# Design review of a minibinder against corrinoid adenosyltransferase

The target is corrinoid adenosyltransferase from Lentisphaeria.

Target sequence: MLDESAKGLLLNVTGDGKGKSTSAFGTVIRALGWGWNVLLLQFVKGTMETGEKRFFDSLHAPNLEFAQLGAGASWEPGDHAALARQGWLRAEKELVSPRWQLVVFDELNIALHYKWLPLDEVLGSLRSRRPDLNVMITGRYAPRELLDMSDLVSEIKAVRHPYERGIPARKGIDF

Starting binder sequence: GSEEIIEELRKIMKKFEENAMDLEKLYELYKELEKVKERVKDSDDEEVKMLVELAMIVVDNNIDIVEMLYALFGV

Structure prediction before any mutation:
Amino acid sequence: MLDESAKGLLLNVTGDGKGKSTSAFGTVIRALGWGWNVLLLQFVKGTMETGEKRFFDSLHAPNLEFAQLGAGASWEPGDHAALARQGWLRAEKELVSPRWQLVVFDELNIALHYKWLPLDEVLGSLRSRRPDLNVMITGRYAPRELLDMSDLVSEIKAVRHPYERGIPARKGIDF
Amino acid sequence: GSEEIIEELRKIMKKFEENAMDLEKLYELYKELEKVKERVKDSDDEEVKMLVELAMIVVDNNIDIVEMLYALFGV
């Protein structure tokens, strides 16, 4: 029907189960392996030292740009909407940049859920993005309208969680 | 009250930052957060409930990444 060879895909990974951010991480690694220029923007997480920040900083991959949007801790009282809007101003600019083959918005679903960002404006920007740009969005509580416009939706369900079973110490972590 | 919960979150998240690569500690901290979530479940303070959820999202996502890194390099 349409010529899909020229169209960028919009993907959303949502649901209550583990693996949403890990799926994005794997997608980034695969894209980098093909030599794609990738932008990974994290909402919600602030500027914390996390495992993925340490990992991506250590890669020194010239075709990856990783940024944590925000200033400080998201679990603190504060103007979360102002921080999300500031991050979205950058994200909007990047959606029309010729530089990227993949842009990942980690936890954007959450920013939309808490209404820190106006849904209709975000949807409009995604519709108007560079036609060949792939975008992946993650997080719980993806808005129905965003899922309806997405080309691929993955919902991860929580079926069984290792924390509930007292997972033993992992080899290599304990020493 | 809400100030007590926020202070408890701060203590938990400080421990998280100090132990961001230690899965056993991360699992313990997530369980602490689950108890906090249960204590605020019926609170009228929507901001406190949101802040607790955001802390849990940060820790849970970090656990996922560390588990993946451990599987790749720590077996």

All structures and outcomes described here are computed predictions that no measurement has verified.

1. All told, the E24D+Y70F variant is predicted to bind about as well as the starting design. In binder helix 2, D24 reaches target A169, where E24 has no steady partner. In helix 3, removing the hydroxyl of Y70 ends its contact with target K171. A few contacts elsewhere also lapse, and the starting design remains the running best.

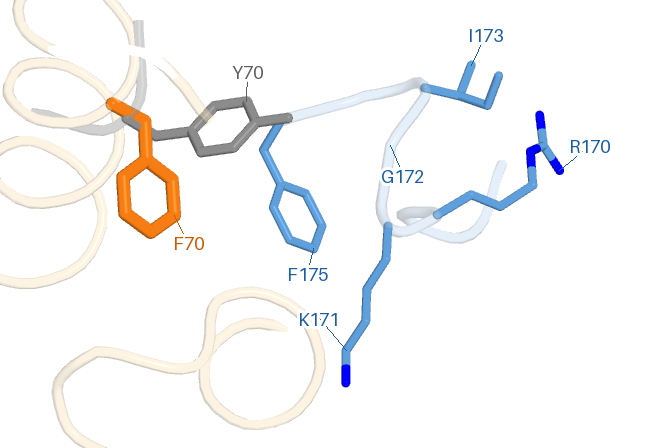
Y70F near target K171 and F175, with the old side chain in gray, the new one in orange and target residues in blue. The close-ups each come from a single predicted structure, whose polar contacts are dashed; some don't hold up in repeat predictions, and the text doesn't count them.

2. As a result of L9M+M50R, predicted affinity falls. M9 in helix 1 meets target W75 more fully than leucine does. In helix 3, M50 lies against target H80, Y114 and W116, while R50 keeps only Y114. A charged group may suit this aromatic patch poorly, though the paired edits cannot be separated. Neither is kept.

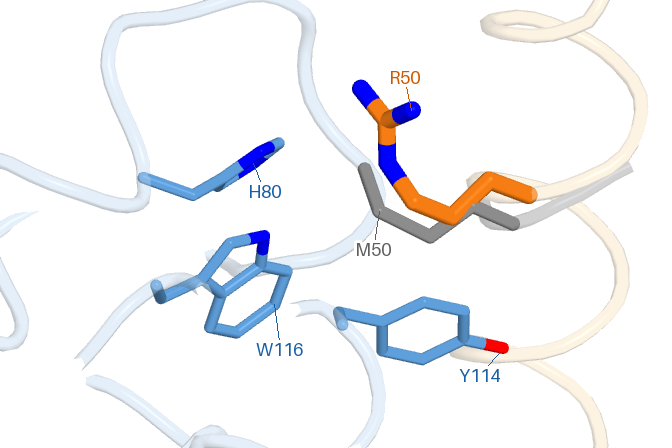
M50R beside target H80, Y114 and W116.

3. Variant D64E behaves in the model much like the running best. D64 in helix 3 forms a salt bridge with target K18 and a hydrogen bond to the backbone of target G19. The longer glutamate gives up the bridge but adds hydrogen bonds to target T22. The trade appears even, and D64 stays.

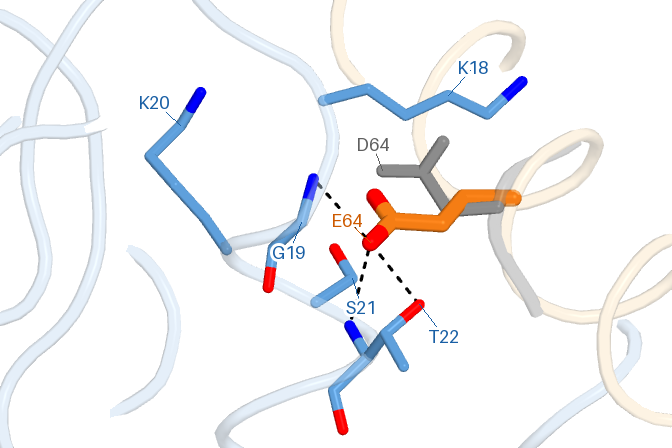
D64E with target K18, G19 and T22.

4. The A20V+D60E variant shows better predicted binding. In a binder loop, A20 only grazes target E49, whereas valine rests against both E49 and T50. In helix 3, position 60 exchanges a hydrogen bond to target Y163 for a salt bridge with target R140, plausibly through glutamate's extra reach. Either edit could account for the gain, and both enter the running best.

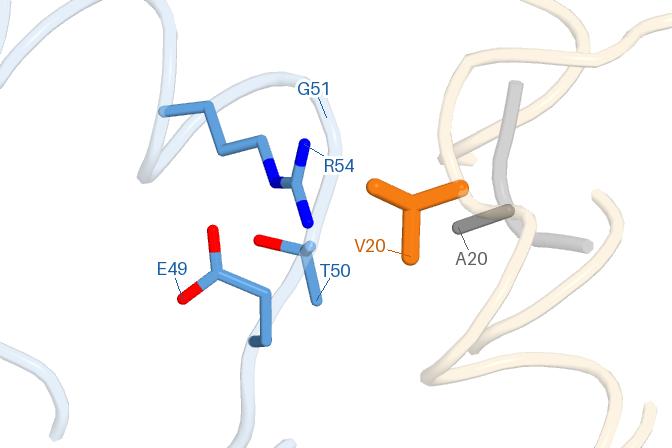
A20V beside target E49 and T50.

5. The modelled interface of M68L is likely on a par with that of the running best. Leucine keeps this helix 3 position against target T22 and also touches target F25. The two similarly sized hydrophobic side chains seem interchangeable here, and M68 is retained.

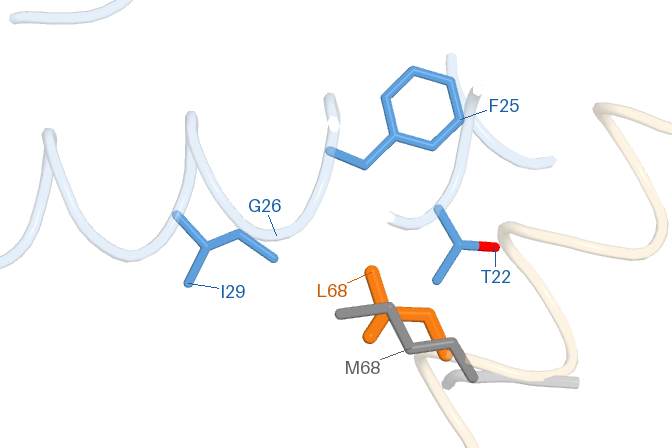
M68L near target T22 and F25.

6. Overall, the L23I+E67M variant is expected to bind more weakly. Position 23 in helix 2 contacts target F175 with either side chain. M67 in helix 3 stays against target D174 and F175 but cannot make the salt bridge that E67 forms with target K18. That loss is a plausible cause, although binder E60 picks up a bridge to K18 and the branching of I23 may also matter. Both edits are dropped.

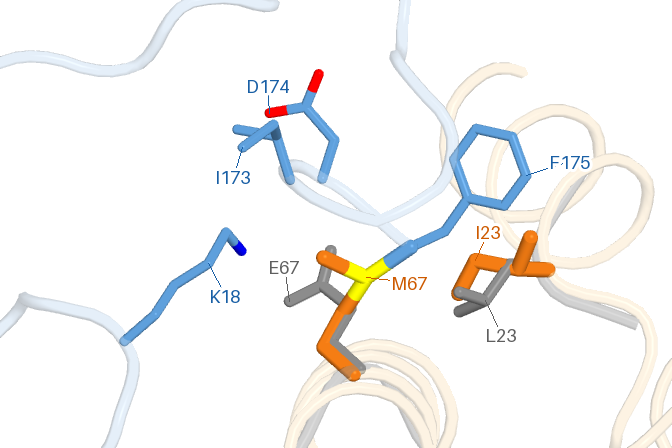
L23I+E67M with target K18, D174 and F175.

7. With L9A+E53D, computed affinity declines. Alanine removes the faint contact between binder L9 and target W75. In helix 3, D53 preserves the hydrogen bonds that E53 makes to target Y114 and Y141, while binder N61 loses its bond to target S21. The shorter acid might shift the helix, or alanine might leave a gap. The running best is unchanged.

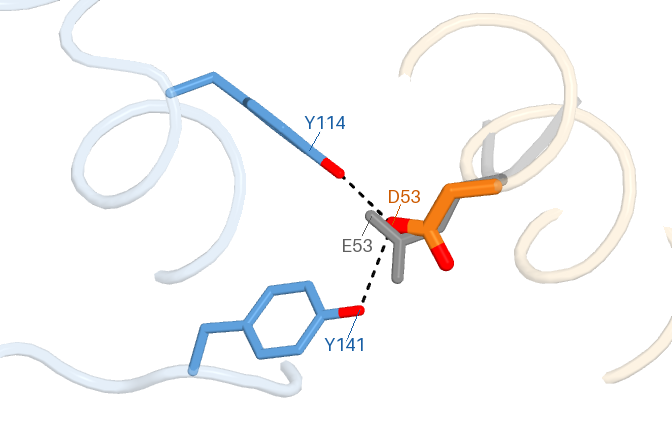
E53D with target Y114 and Y141.

8. Variant I65A is modelled as an improved binder. I65 in helix 3 touches target S21 and E52, whereas alanine sits against target F25, G51 and E52. Nearby, binder D64 reaches target S21, and binder V58 gains a backbone hydrogen bond to target K45, though a few other contacts fade. Replacing a beta-branched residue with helix-favoring alanine may let the helix seat better. I65A joins the running best.

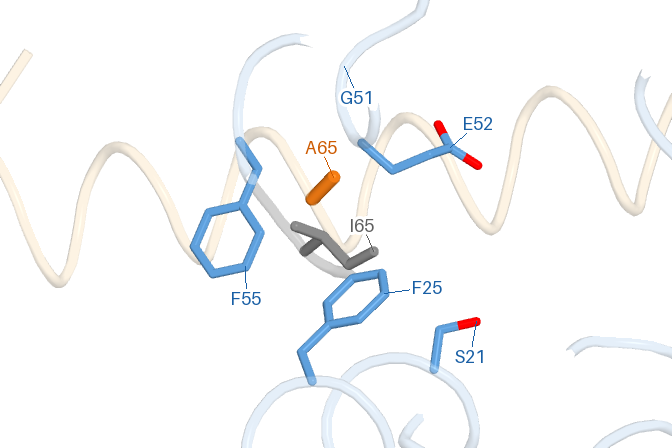
I65A among target S21, F25, G51 and E52.

9. The D64E variant, now alongside A65, shows essentially unchanged predicted binding. Glutamate again forfeits the salt bridge with target K18, and it hydrogen bonds to the target backbone at G19, S21 and T22 and to the T22 side chain. This stretch seems to accommodate a carboxylate in either arrangement. D64 is kept.

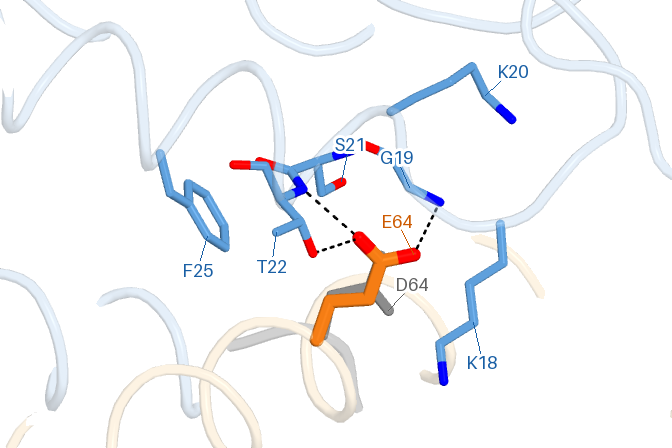
D64E beside target K18, G19, S21 and T22.

10. The predicted interface of M50I+I57L is far worse than that of the running best. I50 still meets target Y114 and W116. L57, also in helix 3, keeps target E107 and I110 and adds K45. Elsewhere, binder V58 loses its bond to K45, and binder E17 and L23 part from target W75 and F175 respectively. Altered branching could disturb the fit, but the contacts do not explain so large a drop. Neither edit is carried forward.

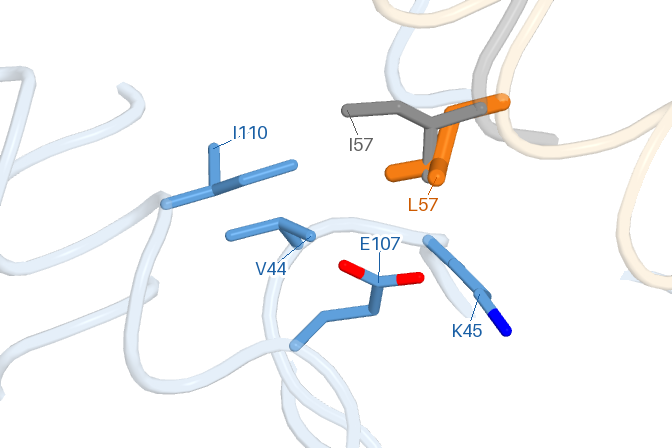
I57L with target K45, E107 and I110.

11. All told, M68L on the current running best is predicted to make little difference to binding. M68 now leans on target F55, and leucine holds that contact while adding target F25. As in trial 5, the extra contact brings no clear benefit, so methionine stays.

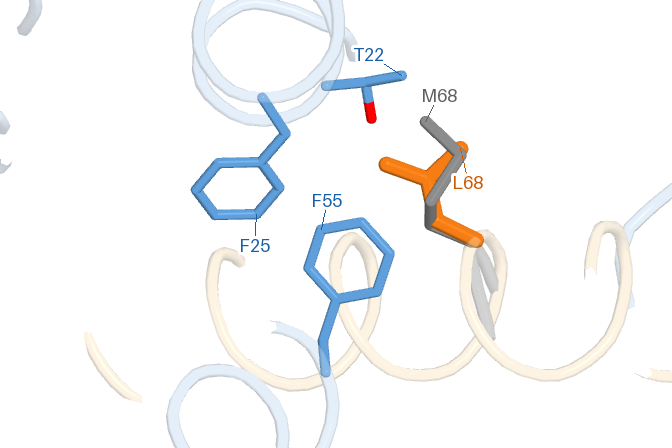
M68L near target F25 and F55.

12. As a result of A65M+L69E, modelled affinity is neither clearly gained nor lost. M65 keeps alanine's partners and extends to target F55. Further along helix 3, E69 turns a packing contact with target R54 into a salt bridge, while binder M68 and L72 lose touch with F55. A long, flexible side chain appears to fit at 65, unless the new bridge is masking a cost. The pair is not adopted.

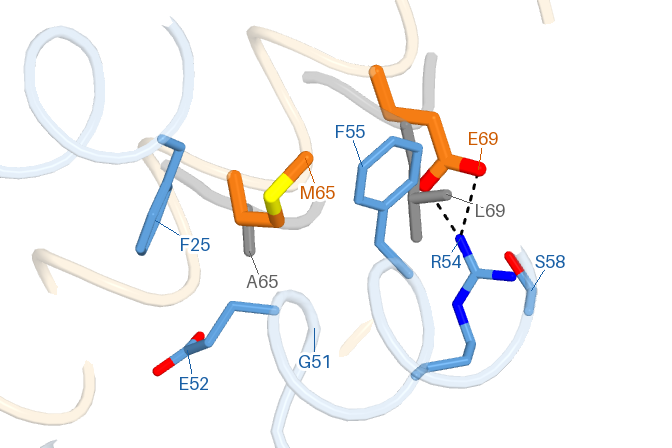
A65M+L69E with target F25, E52, R54 and F55.

13. Variant M50I is predicted to be a compromised binder. Isoleucine touches target Y114 and W116 just as methionine does, but the bond between binder V58 and target K45 disappears. Unbranched methionine may conform better to the aromatic rings. The drop is smaller than in trial 10, suggesting that I57L adds harm there. M50 stays.

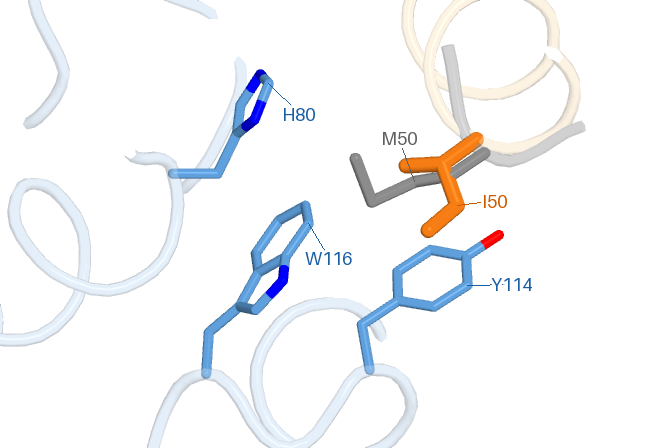
M50I beside target H80, Y114 and W116.

14. The L9K variant shows much poorer predicted binding. L9 rests on target W75 in the running best, and lysine hardly reaches that ring. Also in helix 1, R10 loses its packing against target E76, and E17 leaves W75. A charge at this hydrophobic position probably unsettles the helix against the target loop. The edit is discarded.

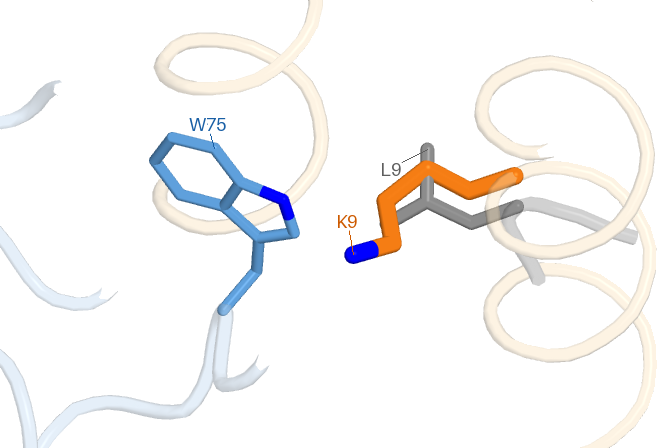
L9K near target W75.

15. The computed interface of M50L is likely worse than that of the running best. Leucine retains target Y114 and W116, but binder L23 loses target F175, binder A65 loses target G51, and binder V58 no longer bonds to target K45. Hydrophobicity alone seems insufficient at position 50, where methionine's shape or polarizable sulfur may matter. M50 is retained.

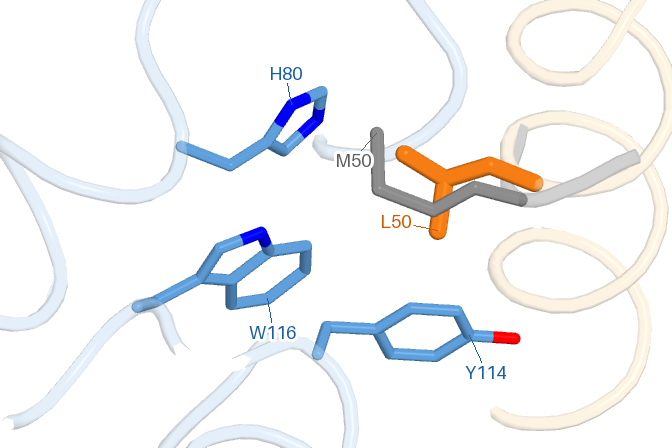
M50L beside target H80, Y114 and W116.

16. Taken together, L9M+L69I is expected to bind about as strongly as the running best. M9 maintains the contact with target W75, and I69 keeps target F55 while releasing target R54. The bond from binder V58 to target K45 is absent here, as in trial 12, so its loss alone cannot explain the results at position 50. Neither edit is kept.

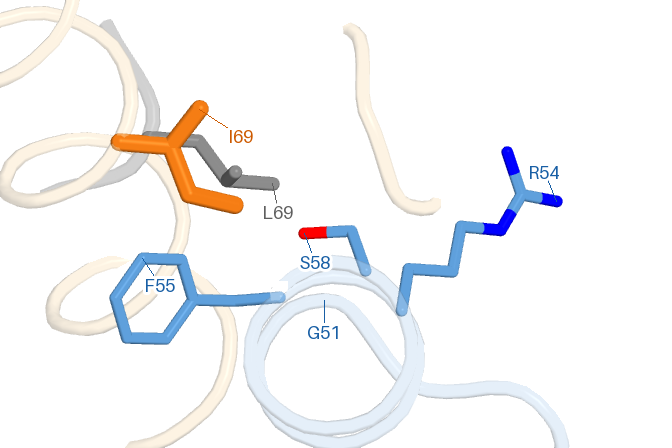
L69I near target R54 and F55.

The best design overall comes from trial 8 and carries A20V+D60E+I65A. It is predicted to bind far better than the starting design, and its interface is modelled with confidence.

Final binder sequence: GSEEIIEELRKIMKKFEENVMDLEKLYELYKELEKVKERVKDSDDEEVKMLVELAMIVVENNIDAVEMLYALFGV

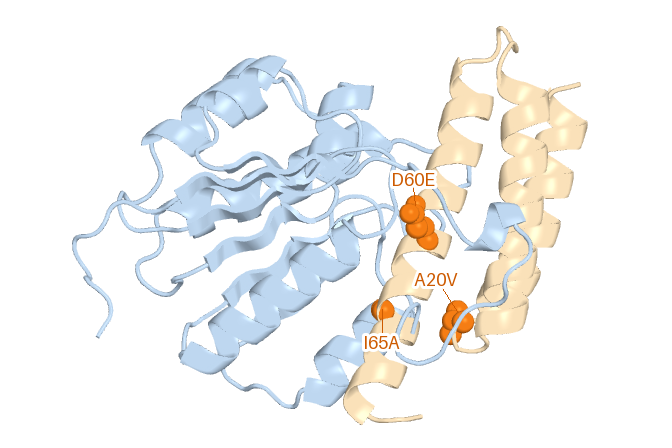
The final complex, with the target in pale blue, the binder in pale orange and the side chains of A20V+D60E+I65A as orange spheres.

The predictions favor a binder that lays helix 3 along the target, with hydrophobic side chains facing the target's aromatic residues. Methionine is preferred at binder position 50, against target Y114 and W116. Binder L9, M13, L51 and V58 gather around target W75, and leucine or methionine appears to serve at 9. Binder L54 and I57 cover target V44 and I110, while binder M68, L69 and L72 meet target F55, with some latitude at 68 and 69.

The favored polar contacts run from binder E53 to target Y114 and Y141, from binder N61 to target S21 and E107, and from binder N62 to the backbone of target G51. Acids suit the region around target K18, with either aspartate or glutamate at binder position 64 and glutamate at 67. Alanine is favored over isoleucine at 65. Binder V20 and E60 are supported only as a pair, and neither holds a steady target contact in the final model.

The predictions argue against lysine at 9 and against isoleucine or leucine at 50, even though the latter two touch the same target residues as methionine. They also disfavor L9M+M50R, L23I+E67M, L9A+E53D and especially M50I+I57L, although each edit's share in those losses is uncertain.